# Side-chain swaps in a minibinder against an AraC-type domain protein

The target was an AraC-type arabinose-binding/dimerisation domain-containing protein: MTTSRDDGNMIDEFARFDLKQEMTDAQSKKPWTAGHYAKTLFKKEDFRTVLIAMEPKARMNEHHADGTISLQVLKGQIQVSVRGKSQNLSESSLLTLSASIPHEVEALTDAAFLLTISWPSNSELLQMKHRGYGT

The starting design was a 68-residue minibinder: SEERRVYEEMFREFFAAYLRLEAAGLSEDEIIGELRVVRKALINRTDFPGLGSFDDYYERAVALRAAQ

In silico complex, binder last:
Amino acid sequence: MTTSRDDGNMIDEFARFDLKQEMTDAQSKKPWTAGHYAKTLFKKEDFRTVLIAMEPKARMNEHHADGTISLQVLKGQIQVSVRGKSQNLSESSLLTLSASIPHEVEALTDAAFLLTISWPSNSELLQMKHRGYGT
Amino acid sequence: SEERRVYEEMFREFFAAYLRLEAAGLSEDEIIGELRVVRKALINRTDFPGLGSFDDYYERAVALRAAQ
Repeated sequence: MTTSRDDGNMIDEFARFDLKQEMTDAQSKKPWTAGHYAKTLFKKEDFRTVLIAMEPKARMNEHHADGTISLQVLKGQIQVSVRGKSQNLSESSLLTLSASIPHEVEALTDAAFLLTISWPSNSELLQMKHRGYGT
Repeated sequence: SEERRVYEEMFREFFAAYLRLEAAGLSEDEIIGELRVVRKALINRTDFPGLGSFDDYYERAVALRAAQ
């Protein structure tokens, strides 16, 4: 007999999430501040995954990340605006943005998306020279 | 708001680091690199990703230093 705990510890080298359940749990946490909800599902020094849920017309104001991000729509429709261009994203749509690209999100319906963020390593960050304050 | 309060706490730590690095005699390029690492560590302590860009923090820190 092998204890499932020992097998679970070896499996702990990866993590699994039930995104439908996470979305259901988010609904149970209403009312949400500013019409949106955020929960970090997974976080490491160079990687973070966040579930975002939004009520219709809710907005997440302009944000910047030092690393590449992805936005994967799990439910509903959102609009992502990047420097004068808007993209409407529906369920199963995926958008990626390079580092430091400002963006805003508006929910067009009840919506949820998975936000994944990478960061440069600390070694890479130390080498990112001053390129100009306006970028 | 909670996001604003968290941002202001992180900025205070960021600025303290700026002052320490400046006092240690680092060049501007070296200070910028170190502060990118500092900001990343500060953000990783919260559930509020993307609170202001690095440039927002750095420009504010430079302005605050100049006002002293």

The site combined target strands bearing K43, R48 and V50, a loop from H63 to D66, and a stretch from W119 to T135 that included a short helix. The binder's second helix laid R36, V37 and K40 against target L125, while the loop after it reached target R48 and H64. All structures and binding effects here, however plausible, were computed rather than measured.

Each trial altered the working design, meaning the best binder so far, and swaps always name binder residues.

## 1. R45E and E59D

R45E with E59D brought a predicted improvement in affinity over the starting design. In the binder's third helix, E59 had only grazed target Y133, whereas the shorter D59 formed a salt bridge with target R131. Binder position 45 stayed at the fringe of target K43, and binder E3 gained a hydrogen bond to target H63. The new charge pair was a plausible cause, though neither swap was tested alone. Both were carried forward.

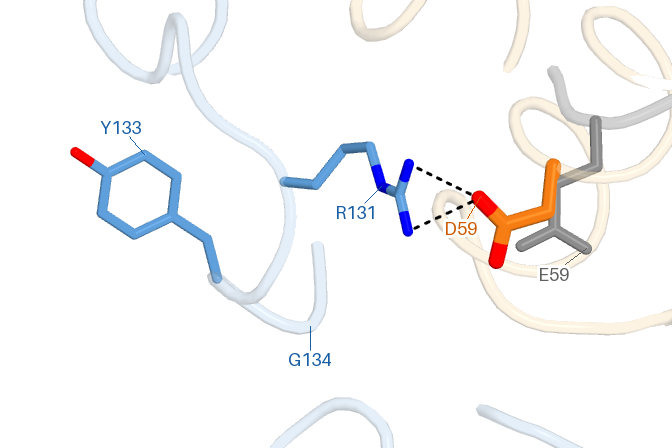
E59D is shown with the old side chain in gray, the new one in orange, and target R131, Y133 and G134 in blue. These views use one predicted model apiece and draw its polar contacts as dashes; the text goes by what most predictions agree on, which may be fewer bonds.

## 2. R36Q and N44R

Against the working design, the R36Q and N44R variant was predicted to be a far weaker binder. Binder R36 had rested against target L125 and M128 and hydrogen-bonded to the target backbone at M128 and H130, while binder N44 had bonded to target K43 and R48. The variant could not be placed reliably and was dropped. Glutamine lacks arginine's reach and charge, but either swap could have been responsible.

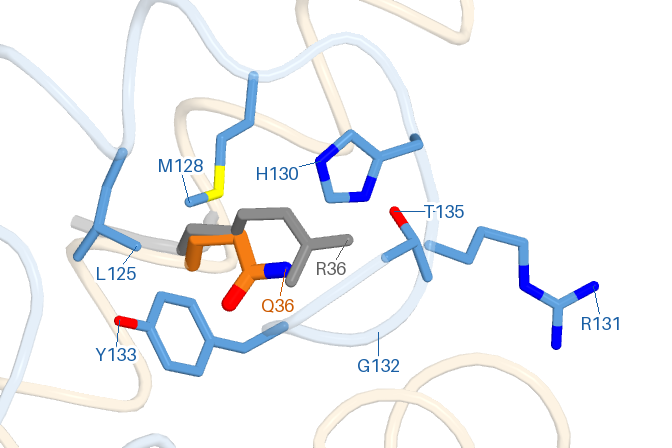
R36Q is shown with target residues including L125, M128 and H130.

## 3. G50S

Computed binding with G50S worsened. In the binder's loop, G50 had skimmed target E62, H63 and H64. Serine added hydrogen bonds to target H63 and H64, but binder N44 lost its bond to target R48. Glycine allows backbone shapes that other residues resist, so the new bonds may have come at the price of a strained loop. Glycine was retained.

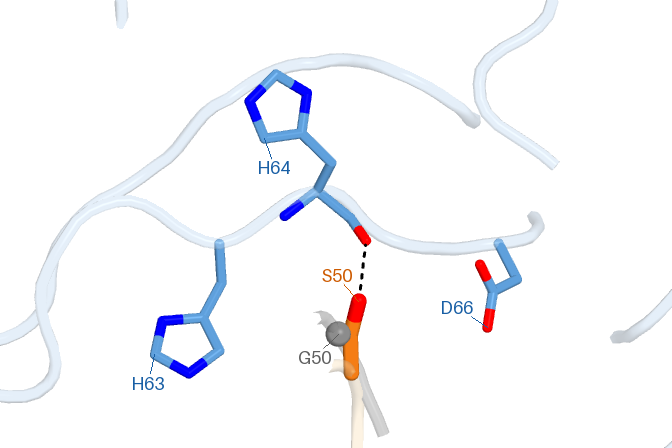
G50S is shown beside target H63, H64 and D66.

## 4. R36I and I43N

R36I with I43N produced a steep decline in predicted affinity. No dependable arrangement of the complex emerged, and the pair was discarded. An isoleucine side chain cannot donate the hydrogen bonds that binder R36 had made. Binder I43 had bonded to target R48 through its backbone, which asparagine could also do in principle, although it is less favorable in a helix.

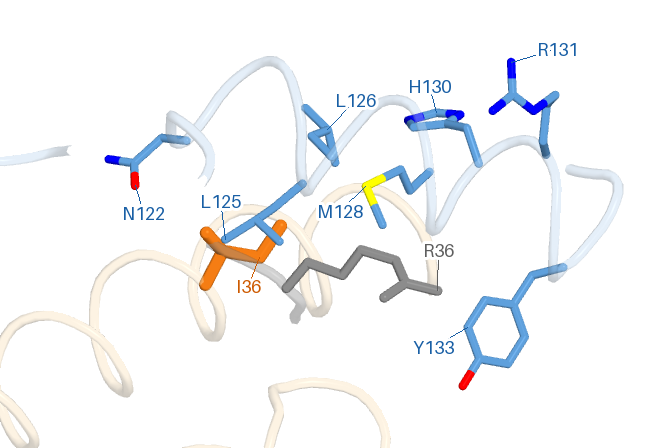
R36I is shown with target residues including L125, M128 and H130.

## 5. R36D and F54E

Relative to the working design, the R36D and F54E variant was expected to bind much more weakly. Its position on the target was uncertain, and it was set aside. Aspartate reversed the charge at binder position 36, and glutamate replaced a binder phenylalanine that had lightly touched target D66 and T135. Repulsion from target D66 may have compounded the loss of the arginine.

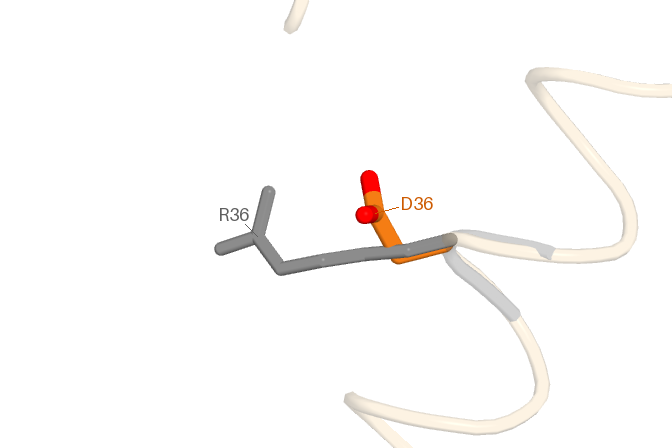
R36D is shown with the old binder laid onto the new pose.

## 6. K40G and L51F

Modelled binding with K40G and L51F weakened. Binder K40 had stretched along target W119 and L125, formed a salt bridge with target D46, and hydrogen-bonded to target P120 and N122. Binder L51 had only brushed target H63 and H64. Removing the lysine side chain seemed the likelier cause, but there was no trustworthy model of the complex to confirm this. Neither swap was kept.

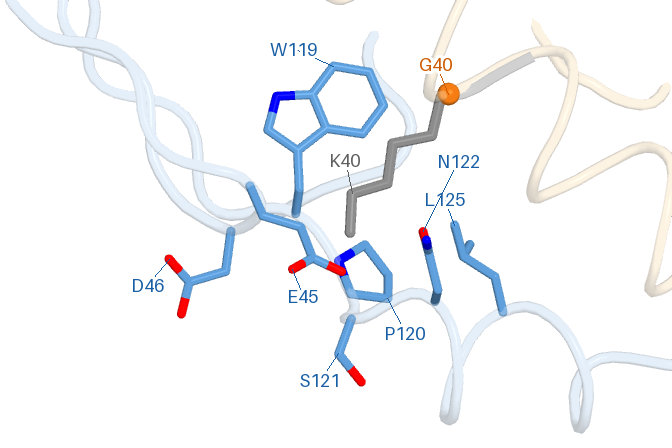
K40G is shown with target residues including D46, W119, N122 and L125.

## 7. P49I

P49I gave a large improvement in predicted affinity. In the binder's loop, proline had lain against target L115 and I117, and isoleucine kept only the I117 contact. The gains appeared elsewhere: binder R36 bonded to target T135, binder N44 settled against target E45, and the backbone of binder T46 bonded to target K43.

Replacing the rigid proline with a branched hydrophobic residue may have let the loop seat better. Binder E3 lost its bond to target H63, and binder N44 its bond to target R48, so the latter loss alone probably did not explain trial 3. P49I joined the working design.

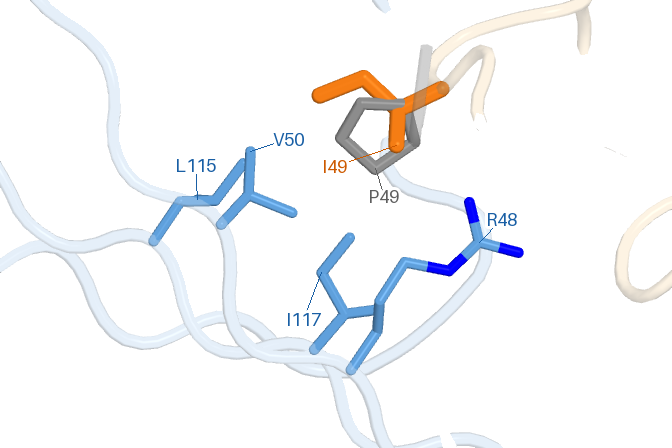
P49I is shown with target R48, V50, L115 and I117.

## 8. I32E and R36W

Compared with the working design, the I32E and R36W variant was predicted to bind far more weakly. Binder W36 lay against target D66 and L125 but made none of arginine's hydrogen bonds, suggesting that bulk was no substitute for them. Binder I32 had leaned on target K129 and H130, whereas glutamate scarcely reached that lysine. The salt bridge from binder D47 to target K43 also disappeared. The pair was rejected.

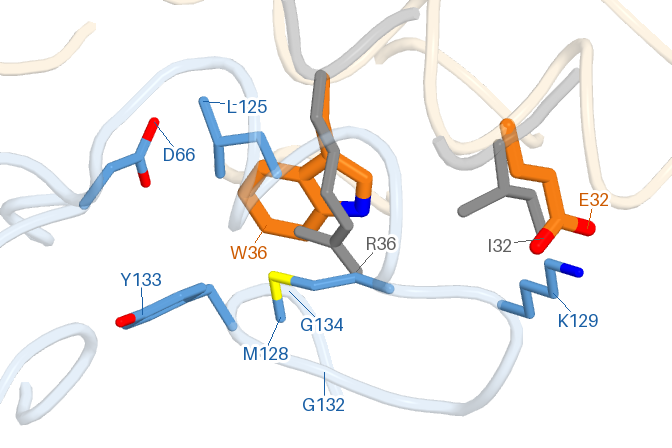
R36W and I32E are shown with target residues including D66, L125, M128 and K129.

## 9. R39L and Y57F

Predicted binding with R39L and Y57F improved. Binder R39 had paired with target D66 and bonded to the backbone of target T135, while leucine merely grazed target A65. Binder R36 took over the salt bridge to target D66, giving up its own bond to target T135. Binder I43 and I49 gained hydrophobic contacts with target W119 and V50, respectively.

Removing one arginine may have freed the target's aspartate for the other. Binder position 57 had no lasting target contact in either form, though an indirect contribution remained possible. Both swaps were carried forward.

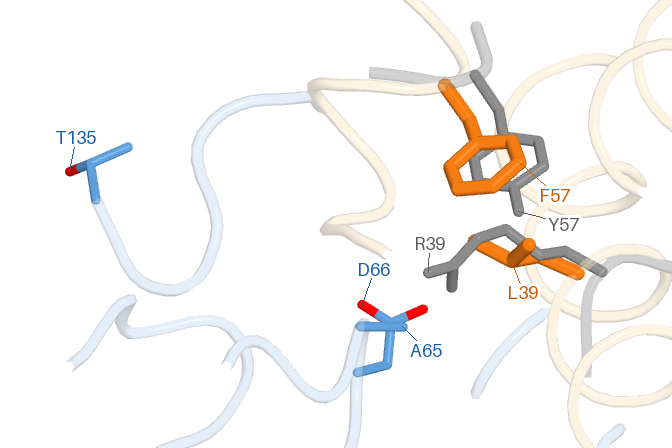
R39L and Y57F are shown with target A65, D66 and T135.

## 10. G33W and D47Q

G33W with D47Q caused a sharp decline in computed affinity. Binder G33 had sat close to target L125, L126, M128 and K129, where tryptophan may not have fitted. Glutamine removed the charge that binder D47 had paired with target K43. The variant had no reliable placement to help separate these explanations, and it was dropped.

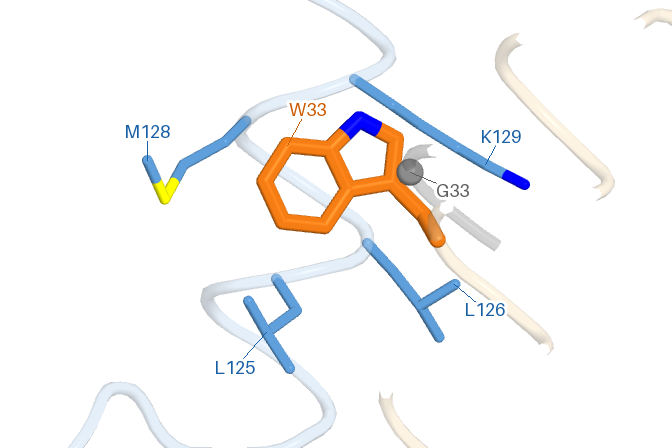
G33W is shown with target L125, L126, M128 and K129.

## 11. G50H and D55Y

The G50H and D55Y variant was modelled as a weaker binder than the working design. Binder H50 reached target M60 and E62. Binder Y55 stayed against target R131, bonding to that residue's backbone where aspartate had bonded to target G132. Meanwhile, binder R36 lost its bond to target H130, and binder Y58 left target R131. As with G50S, local gains came with losses elsewhere, and the working design stood.

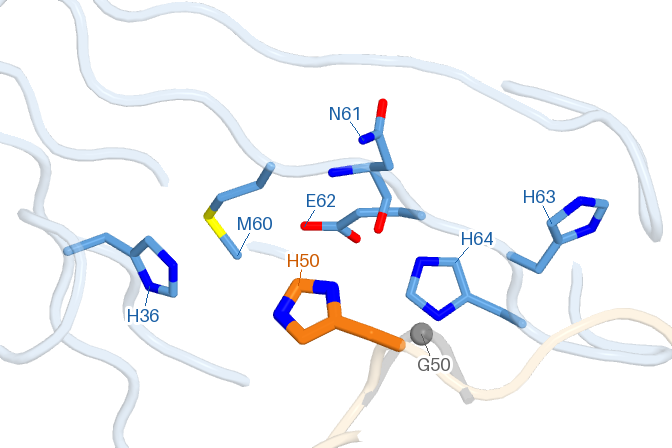
G50H is shown with target residues including M60, E62, H63 and H64.

## 12. E34V and D47V

Computed binding with E34V and D47V worsened greatly. Binder E34 had rested on target L126, and binder D47 had formed the salt bridge to target K43. The new complex was too uncertain to interpret, and the swaps were discarded. Losing that charge pair would fit both this result and trial 10, although a second swap was present each time.

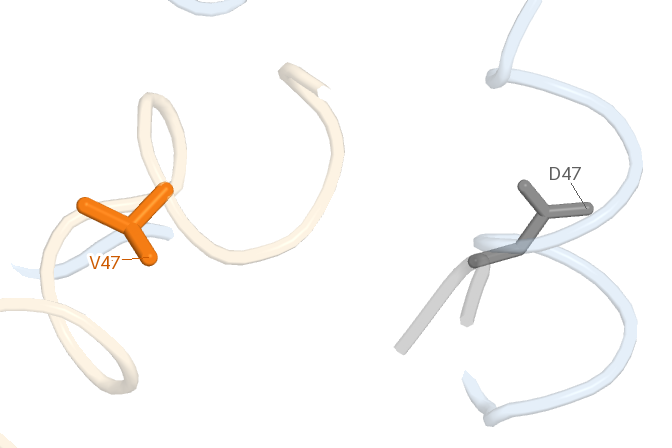
D47V is shown with the old binder overlaid on the new pose.

## 13. K40Q and T46W

K40Q with T46W led to a large drop in predicted affinity. Binder Q40 still lay along target W119 and L125 and found new hydrogen bonds, but being neutral it could not keep the salt bridge to target D46. The backbone of binder T46 had bonded to target K43 and R48, whereas tryptophan made no persistent contact. Binder I43 also lost its bond to target R48, and binder I49 left target V50 and H64, suggesting a displaced loop. Neither swap was kept.

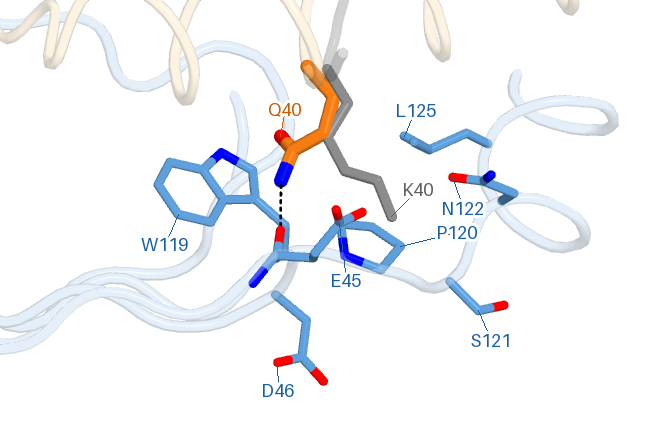
K40Q is shown with target residues including E45, D46, W119 and L125.

## 14. E34S and I49L

Next to the working design, the E34S and I49L variant was expected to be a much weaker binder. Binder I49 had fitted against target V50 and H64, and leucine, though similarly hydrophobic, branches differently. Serine at binder position 34 offered less surface to target L126 and less support to the helix. Without a credible placement the cause stayed unresolved, and the pair was set aside.

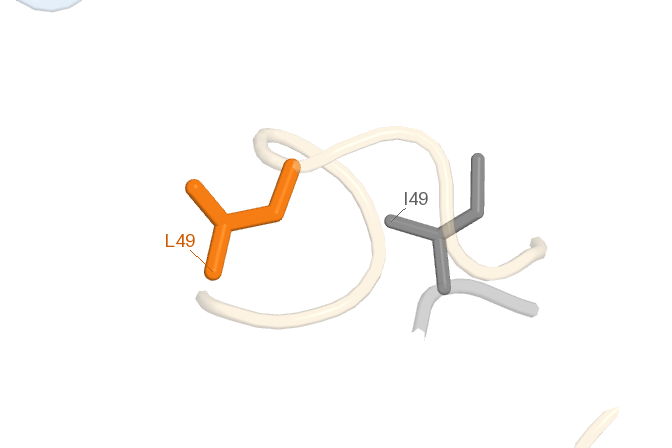
I49L is shown with the old binder superimposed on the new pose.

## 15. G52K and S53V

Modelled binding with G52K and S53V fell sharply. Binder G52 had made a backbone-to-backbone hydrogen bond with target A65, and binder S53 had nestled against target H63. Larger side chains may have prevented this close approach, though the variant's position was too doubtful to tell. The small residues stayed.

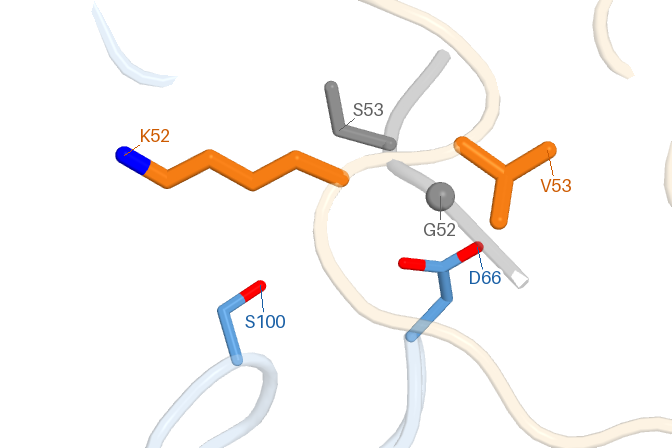
G52K and S53V are shown with target D66 and S100, with the old binder laid onto the new pose.

## 16. G50P and D59E

G50P with D59E brought a decline in predicted affinity. Binder P50 only brushed target H63, and binder E59 lost the salt bridge that aspartate had made with target R131, mirroring trial 1. Binder S53 and D56 gained bonds to target H63, but binder R36 and D55 lost theirs to target H130 and G132, respectively. A stiffer loop, the missing charge pair or both may have been responsible. The swaps were not kept.

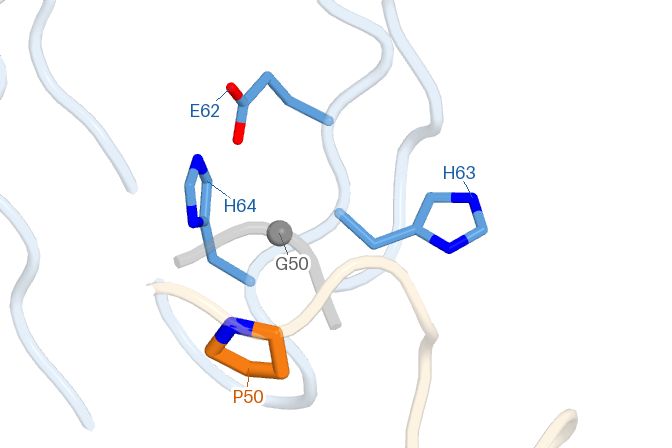
G50P is shown beside target E62, H63 and H64.

## What the target wants from a binder

The best design came from trial 9 and carried R39L, R45E, P49I, Y57F and E59D. It had a confidently modelled interface and was predicted to bind far better than the start.

Its sequence was: SEERRVYEEMFREFFAAYLRLEAAGLSEDEIIGELRVVLKALINETDFIGLGSFDDFYDRAVALRAAQ

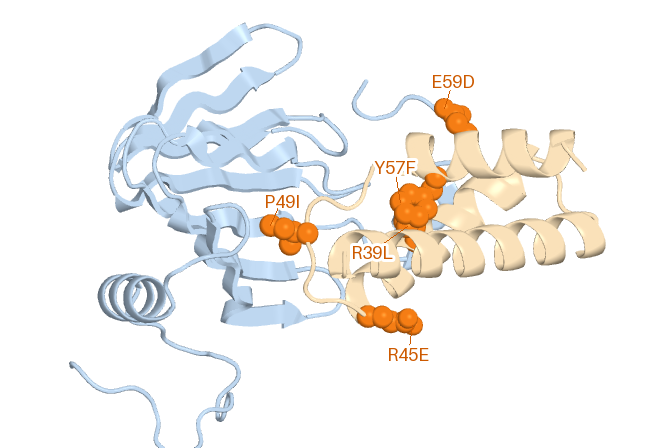
The whole final complex is shown with the target in pale blue, the binder in pale orange, and side chains that differ from the start as orange spheres.

In the binder's second helix, the predictions favored long, positive side chains at R36 and K40. Their carbon stems covered target L125, while their tips paired with target D66 and D46, respectively, and bonded to the target backbone. Every variant replacing either fared worse, although each carried a second swap. Around them, the best design had hydrophobic V37, L39 and I43, a small G33, and E34 against target L126.

In the binder's loop, the clearest preferences came from single swaps: isoleucine over proline at 49, and glycine over serine at 50. Paired swaps gave less direct support for an acidic D47 facing target K43, and for compact T46, G52 and S53 where the loop ran close to the target. In the third helix, the predictions leaned toward aspartate over glutamate at 59, opposite target R131.

The predictions argued against removing these charge pairs, crowding the binder's glycines, or accepting a new local contact at the expense of established ones elsewhere.